# Interface substitutions in a minibinder against EutS

The starting design is an 84-residue minibinder whose strands lie against those of EutS, a bacterial microcompartment shell protein from Escherichia coli. All structures and outcomes here are computed predictions, not measurements.

Target sequence: MDKERIIQEFVPGKQVTLAHLIAHPGEELAKKIGVPDAGAIGIMTLTPGETAMIAGDLALKAADVHIGFLDRFSGALVIYGSVGAVEEALSQTVSGLGRLLNYTLCEMTKS

Starting binder: GRVLVLRSARLISAPPYGVTTPRELARRLIREARREGYEILLVIRQRDSVLILGSKDDYIVIITIFRDEDGRLVYIRPEFEIVN

The predicted pose of the binder on its target:
């Protein structure tokens, strides 16, 4: 296993870059992502990357969801739970980042 | 559970010269990941952003493409090893 160089060329501004809900994901996708079989998977990407920690906290406080994984480098957050819970968590987290921390927001999409 | 160990990353990188759209950049980064042996599991496209998730044995790659507030096209490409 070779270690490769980590390169960061600039620091991005405060932004929700993607928010997406997958209703009733297939078993293969859930397994490969490493989340239990659930009604929905919610995905967000955020900058700067450490925002994923704030977003995870907001999501857990907003609805009955669980964190599938959280990555501070890409700013990716994956949550899971029922469809209604994931939708609420994503909506409230996006809204909260905009209201509380002045993030630039995006619209949530669903599939 | 599983633990993701960062093995390499291009964090907030400029796209190759001449690439100006998220869609074109996504095609190039998907092709690159496939050359490295990744199977593409998920591609989510929004107006100005793309998320690409790939897997290869015990590795995953998470590629995000977006426009920053200045309209600059950028991407992030960490690669992780899954350790149980």
């Amino acid at each position: 296993m070779d270690k490769e160089r980590i390169i960061q060329e600039f620091v991005p501004g405060k932004q929700v870059t993607l928010a997406h809900l997958i209703a009733h994901p297939g078993e293969e996708l859930a397994k490969k992502i490493g989340v239990p079989d659930a009604g929905a998977i919610g995905i967000m990407t955020l900058t700067p990357g450490e925002t994923a920690m704030i977003a995870g906290d907001l999501a857990l406080k907003a609805a009955d969801v669980h964190i599938g994984f959280l990555d501070r480098f890409s700013g990716a957050l994956v949550i899971y739970g029922s469809v209604g819970a994931v939708e609420e968590a994503l909506s409230q987290t996006v809204s909260g980042l905009g209201r509380l921390l002045n993030y630039t927001l995006c619209e949530m999409t669903k599939s | 559970g599983r633990v993701l160990v960062l093995r390499s990353a291009r964090l907030i990188s400029a796209p190759p010269y001449g690439v100006t759209t998220p869609r074109e950049l996504a095609r190039r980064l998907i092709r690159e990941a496939r050359r490295e042996g990744y199977e593409i599991l998920l591609v989510i496209r929004q107006r100005d952003s793309v998320l690409i998730l790939g897997s290869k044995d015990d590795y995953i790659v998470i590629i995000t493409i977006f426009r920053d507030e200045d309209g600059r096209l950028v991407y992030i490409r960490p690669e992780f090893e899954i350790v149980n």

Binder Ile44, Leu51 and Phe66 cover a strand surface that includes target Leu18, Ile43 and Thr47. Binder Glu39 pairs with Lys32 on a target helix, while the loop around binder Ile12 follows the target's N-terminal segment. Each step modifies the incumbent, the best design so far.

## Step 1. I44V, E69L, F80N

In the model, I44V, E69L and F80N together appear inconsequential for binding, and the incumbent stays. The smaller Val44 still reaches target Leu18 and His20. Loop residue Leu69 trades a hydrogen bond to target Thr104 for broader packing, while Asn80 gives up contact with target Asp71. The pose shifts.

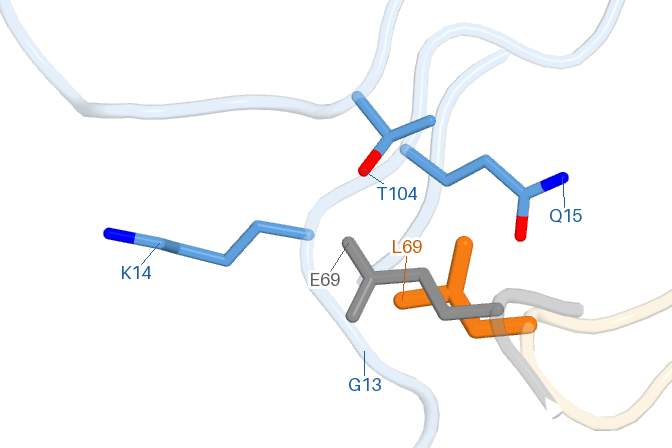
E69L beside target Gly13, Gln15 and Thr104, with the old side chain gray, the new one orange and target residues blue. These views use one predicted model apiece and draw its polar contacts as dashes; the text counts only contacts that most of the models share.

## Step 2. A9P, L11V, I44L

The set A9P, L11V and I44L is predicted to underperform the incumbent by a wide margin and is dropped. Binder positions 9 and 11 lose their backbone hydrogen bonds to target Ile7 as the pose shifts, while Leu44 adds contact with target Ile43. Proline lacks a backbone NH and may disrupt strand pairing, though its effect is not isolated.

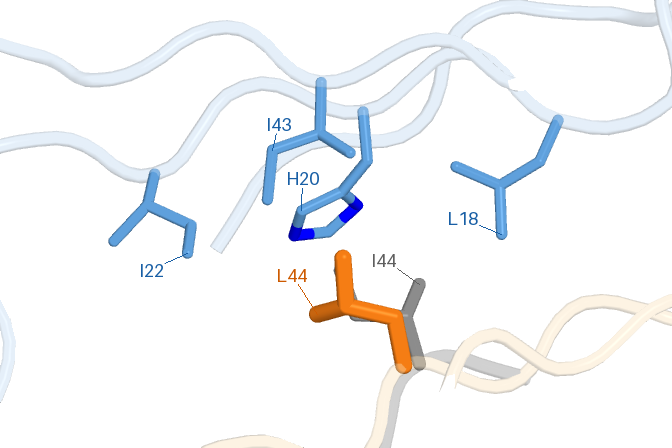
I44L among target Leu18, His20, Ile22 and Ile43.

## Step 3. R2L, L51F, E69L

Checked in silico, R2L, L51F and E69L look like an upgrade, giving a new incumbent. On the third strand, Phe51 extends contact from target Ile43 to Leu18 and Thr45, plausibly burying more nonpolar surface. Leu69 again lies against target Gly13, Gln15 and Thr104, while Leu2 loses arginine's hydrogen bond to the target Lys32 backbone. The pose moves, and no single substitution can be credited.

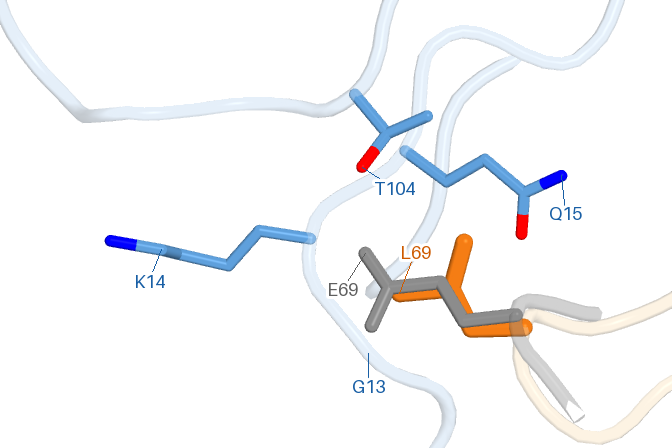
E69L with target Gly13, Lys14, Gln15 and Thr104.

## Step 4. I12E, E39D

Predicted affinity after I12E and E39D is essentially unchanged, so neither is kept. Charged Glu12 leaves the nonpolar target residues Phe10 and Pro12, and the shorter Asp39 loses the salt bridge to target Lys32. In the shifted pose, new backbone bonds from the binder's N-terminus to target Gly34 and Gly68 may compensate.

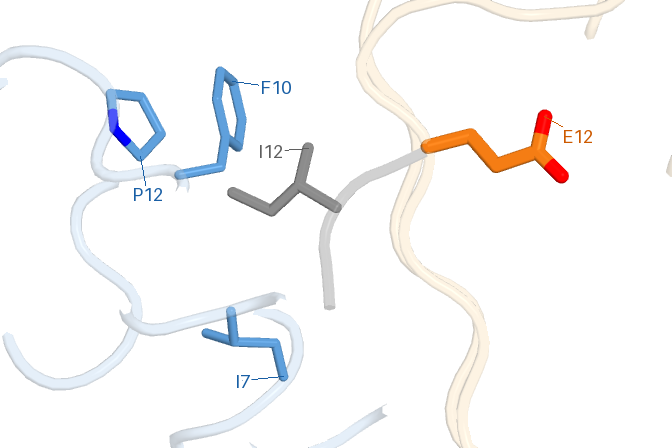
I12E near target Ile7, Phe10 and Pro12.

## Step 5. S13T, T64A

With S13T and T64A, binding is expected to decrease relative to the incumbent, which stands. Loop residue Thr13 loses serine's hydrogen bond to target Glu4, and the pose changes. On the fourth strand, Ala64 no longer reaches target Thr45, so the smaller side chain may leave a gap.

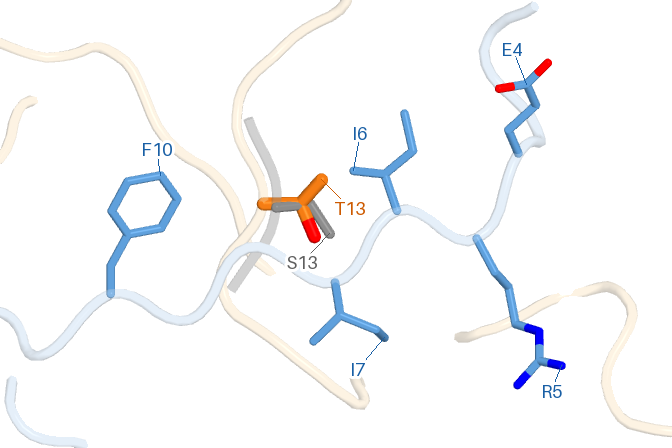
S13T near target Glu4, Arg5 and Phe10.

## Step 6. R10E, S13T, A14D

R10E, S13T and A14D likely leave modelled complex formation unaffected and are not retained. Charge reversal at binder position 10 removes a salt bridge to target Glu50, and Asp14 releases target Arg5 and Ile7. As the binder resettles, Thr13 hydrogen-bonds to target Glu9. Tolerance of S13T here points tentatively to T64A as the liability in step 5.

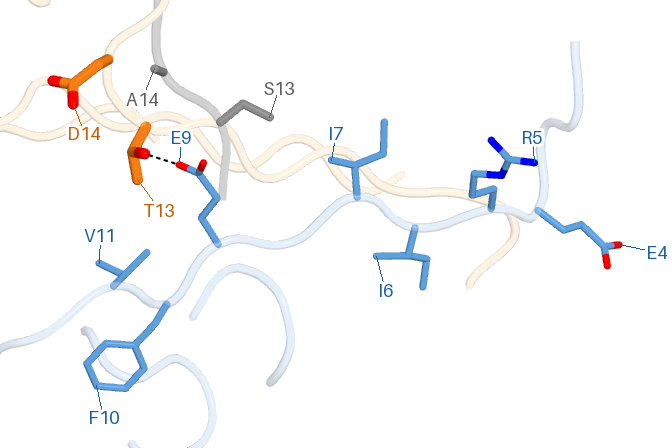
S13T and A14D with target Glu4, Arg5, Ile7 and Glu9.

## Step 7. P15W, L69S

P15W and L69S appear detrimental to predicted binding and are discarded. Bulky Trp15 finds no stable partner in the altered pose, whereas proline's backbone bonds to target Arg5. Ser69 makes a backbone hydrogen bond to target Gln15 but lacks leucine's packing. Either loop change could be responsible.

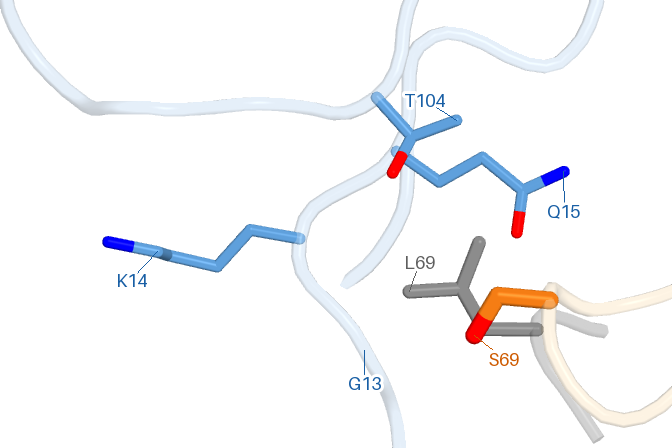
L69S beside target Gly13, Gln15 and Thr104.

## Step 8. F51L, D68T

The pair F51L and D68T is predicted to match the incumbent, which remains. Leu51 holds target Ile43 and Thr45 but loses Leu18, while Thr68 rests on target Phe10 as aspartate does. An aromatic ring at binder position 51 thus seems dispensable in this setting.

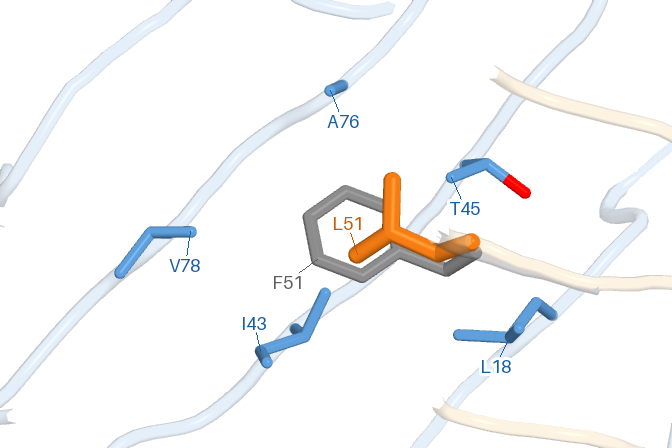
F51L among target Leu18, Ile43, Thr45 and Ala76.

## Step 9. I44L, I60V

Assessed computationally, I44L and I60V look like a downgrade and are rejected. Leu44 again reaches target Ile43, but binder Ser49 and Phe51 lose target Leu18. Val60 loses isoleucine's marginal contacts with target Lys32, Ile33 and Phe69. Leucine's different branching may disturb its neighbors, consistent with step 2, although I44L is not tested alone.

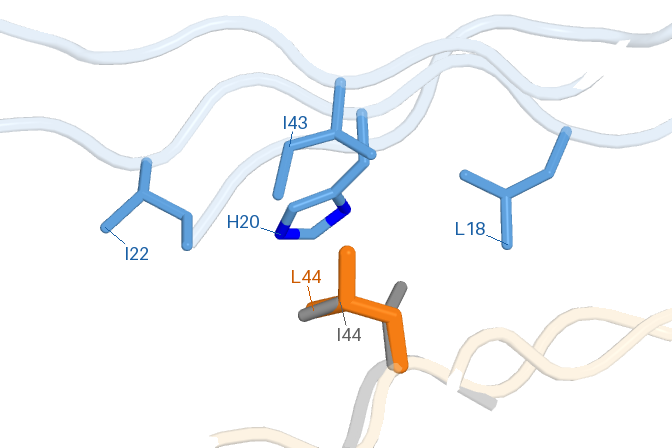
I44L with target Leu18, His20 and Ile43.

## Step 10. L11I, S13K, E39Q

Computed affinity after L11I, S13K and E39Q is about the same, and the incumbent holds. Ile11 preserves packing against target Ile6. Lys13 replaces a hydrogen bond to target Glu4 with a salt bridge, while Gln39 exchanges the bridge to target Lys32 for a hydrogen bond to target Glu28. These polar trades may cancel.

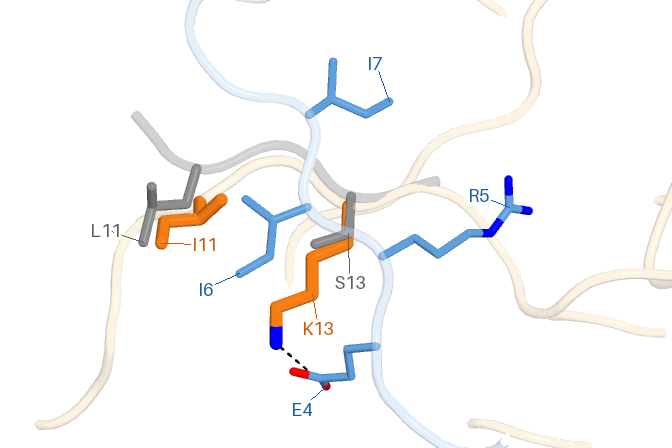
S13K and L11I near target Glu4 and Ile6.

## Step 11. E39D, R72M

Once E39D and R72M are introduced, binding is expected to stay level, and neither carries forward. Asp39 again falls short of target Lys32, and Met72, on the fifth strand, loses arginine's contact with target Phe10. The pose shifts and the binder's N-terminus engages, as in step 4, suggesting that the salt bridge is replaceable.

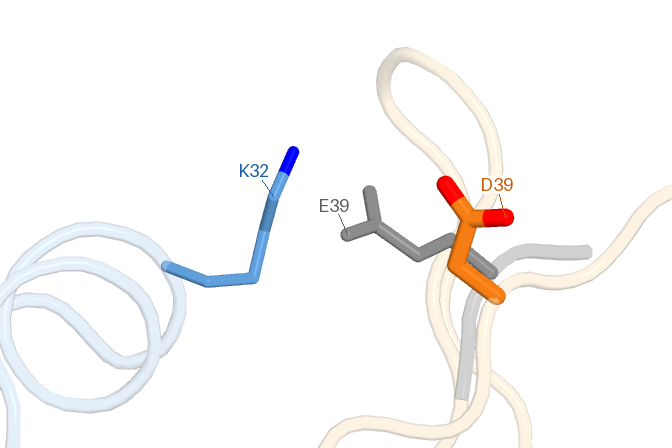
E39D beside target Lys32.

## Step 12. R10K, P15A, S49G

R10K, P15A and S49G likely have little effect on predicted complex formation, leaving the incumbent in place. Lys10 keeps the positive charge but not the bridge to target Glu50. Ala15 and Gly49 lose hydrogen bonds to target Arg5 and Thr17, respectively. The pose moves, and the contacts do not clearly explain the tolerance.

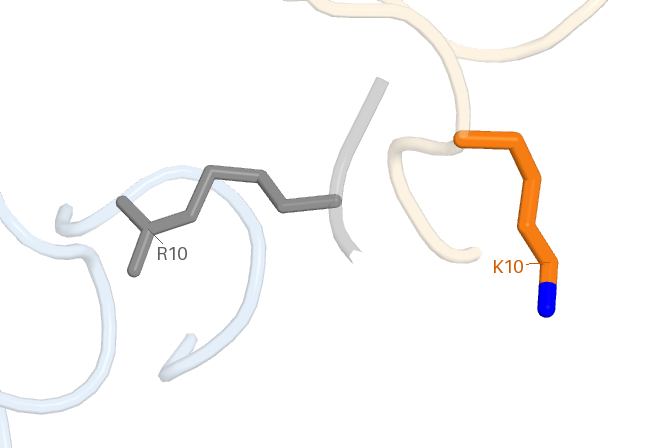
R10K, with the old binder laid onto the new pose and no target residue close enough to draw.

## Step 13. A14F, L53V

A14F and L53V appear slightly beneficial to modelled binding, and the variant becomes the incumbent. Binder position 14 leaves target Arg5 and Ile7 to set its new ring against target Phe10, while the shorter Val53 only grazes target Phe69. Aromatic packing may contribute, as may new contacts between the binder's N-terminus and target Ile33 and Gly34.

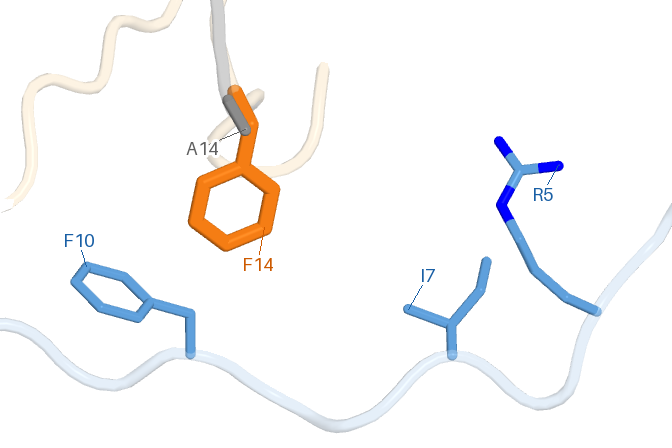
A14F with target Arg5, Ile7 and Phe10.

## Step 14. F14W, Q46A, T64H

The set F14W, Q46A and T64H is predicted to equal the incumbent and is not adopted. Trp14 returns from target Phe10 to Arg5 and Ile7. Ala46 loses hydrogen bonds to target Ala19 and Thr109, whereas His64 gains them with target Thr17 and Thr45, possibly offsetting that loss.

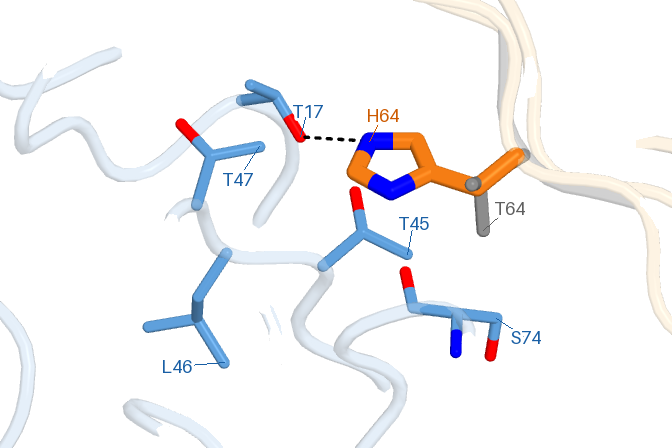
T64H among target Thr17, Thr45 and Ser74.

## Step 15. P78S, F80N

In silico, P78S and F80N look like an upgrade, and both are kept. On the fifth strand, Ser78 replaces proline's packing against target Phe73 and Ser74 with a hydrogen bond to target Asp71. Asn80 largely withdraws from that same carboxylate, which plausibly prefers a hydroxyl to a nonpolar ring. F80N also occurs in the neutral step 1, hinting at a role for Ser78 without isolating it.

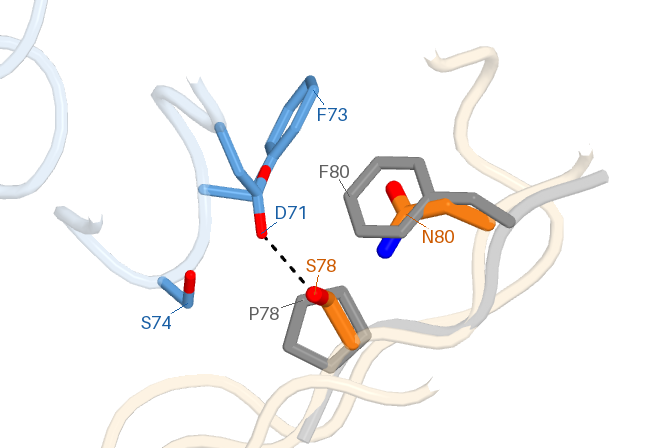
P78S and F80N beside target Asp71, Phe73 and Ser74.

## Resulting design and target preferences

The best design comes from step 15. It carries R2L, A14F, L51F, L53V, E69L, P78S and F80N, and is predicted to bind far better than the start, with a confidently modelled interface.

Final binder: GLVLVLRSARLISFPPYGVTTPRELARRLIREARREGYEILLVIRQRDSVFIVGSKDDYIVIITIFRDLDGRLVYIRSENEIVN

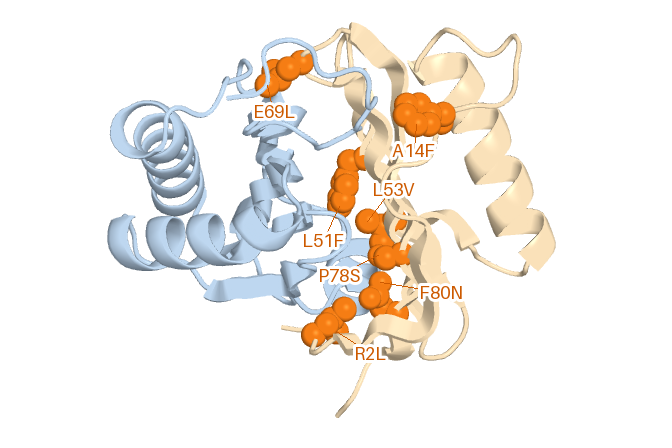
The final complex, with the target pale blue, the binder pale orange and side chains that differ from the start as orange spheres.

The predictions favor a hydrophobic center, with binder Ile44, Phe51 and Phe66 covering the surface around target Leu18, Ile43 and Thr47. Valine at 44 and leucine at 51 are tolerated in the combinations tried. Nonpolar side chains also line the edges: binder Leu2 meets target Ile33 and Phe69, binder Ile12 and Phe14 meet target Phe10, and binder Leu69 meets target Gln15 and Thr104.

Polar target sites appear to suit hydrogen-bonding partners, namely binder Ser78 at target Asp71, and threonine or histidine at binder position 64 near target Thr45 and Ser74. The salt bridges from binder positions 10 and 39 seem optional.

The predictions argue against proline at binder position 9, leucine at 44, alanine at 64, and Trp15 combined with Ser69. Because every step combines substitutions, these preferences remain inferences.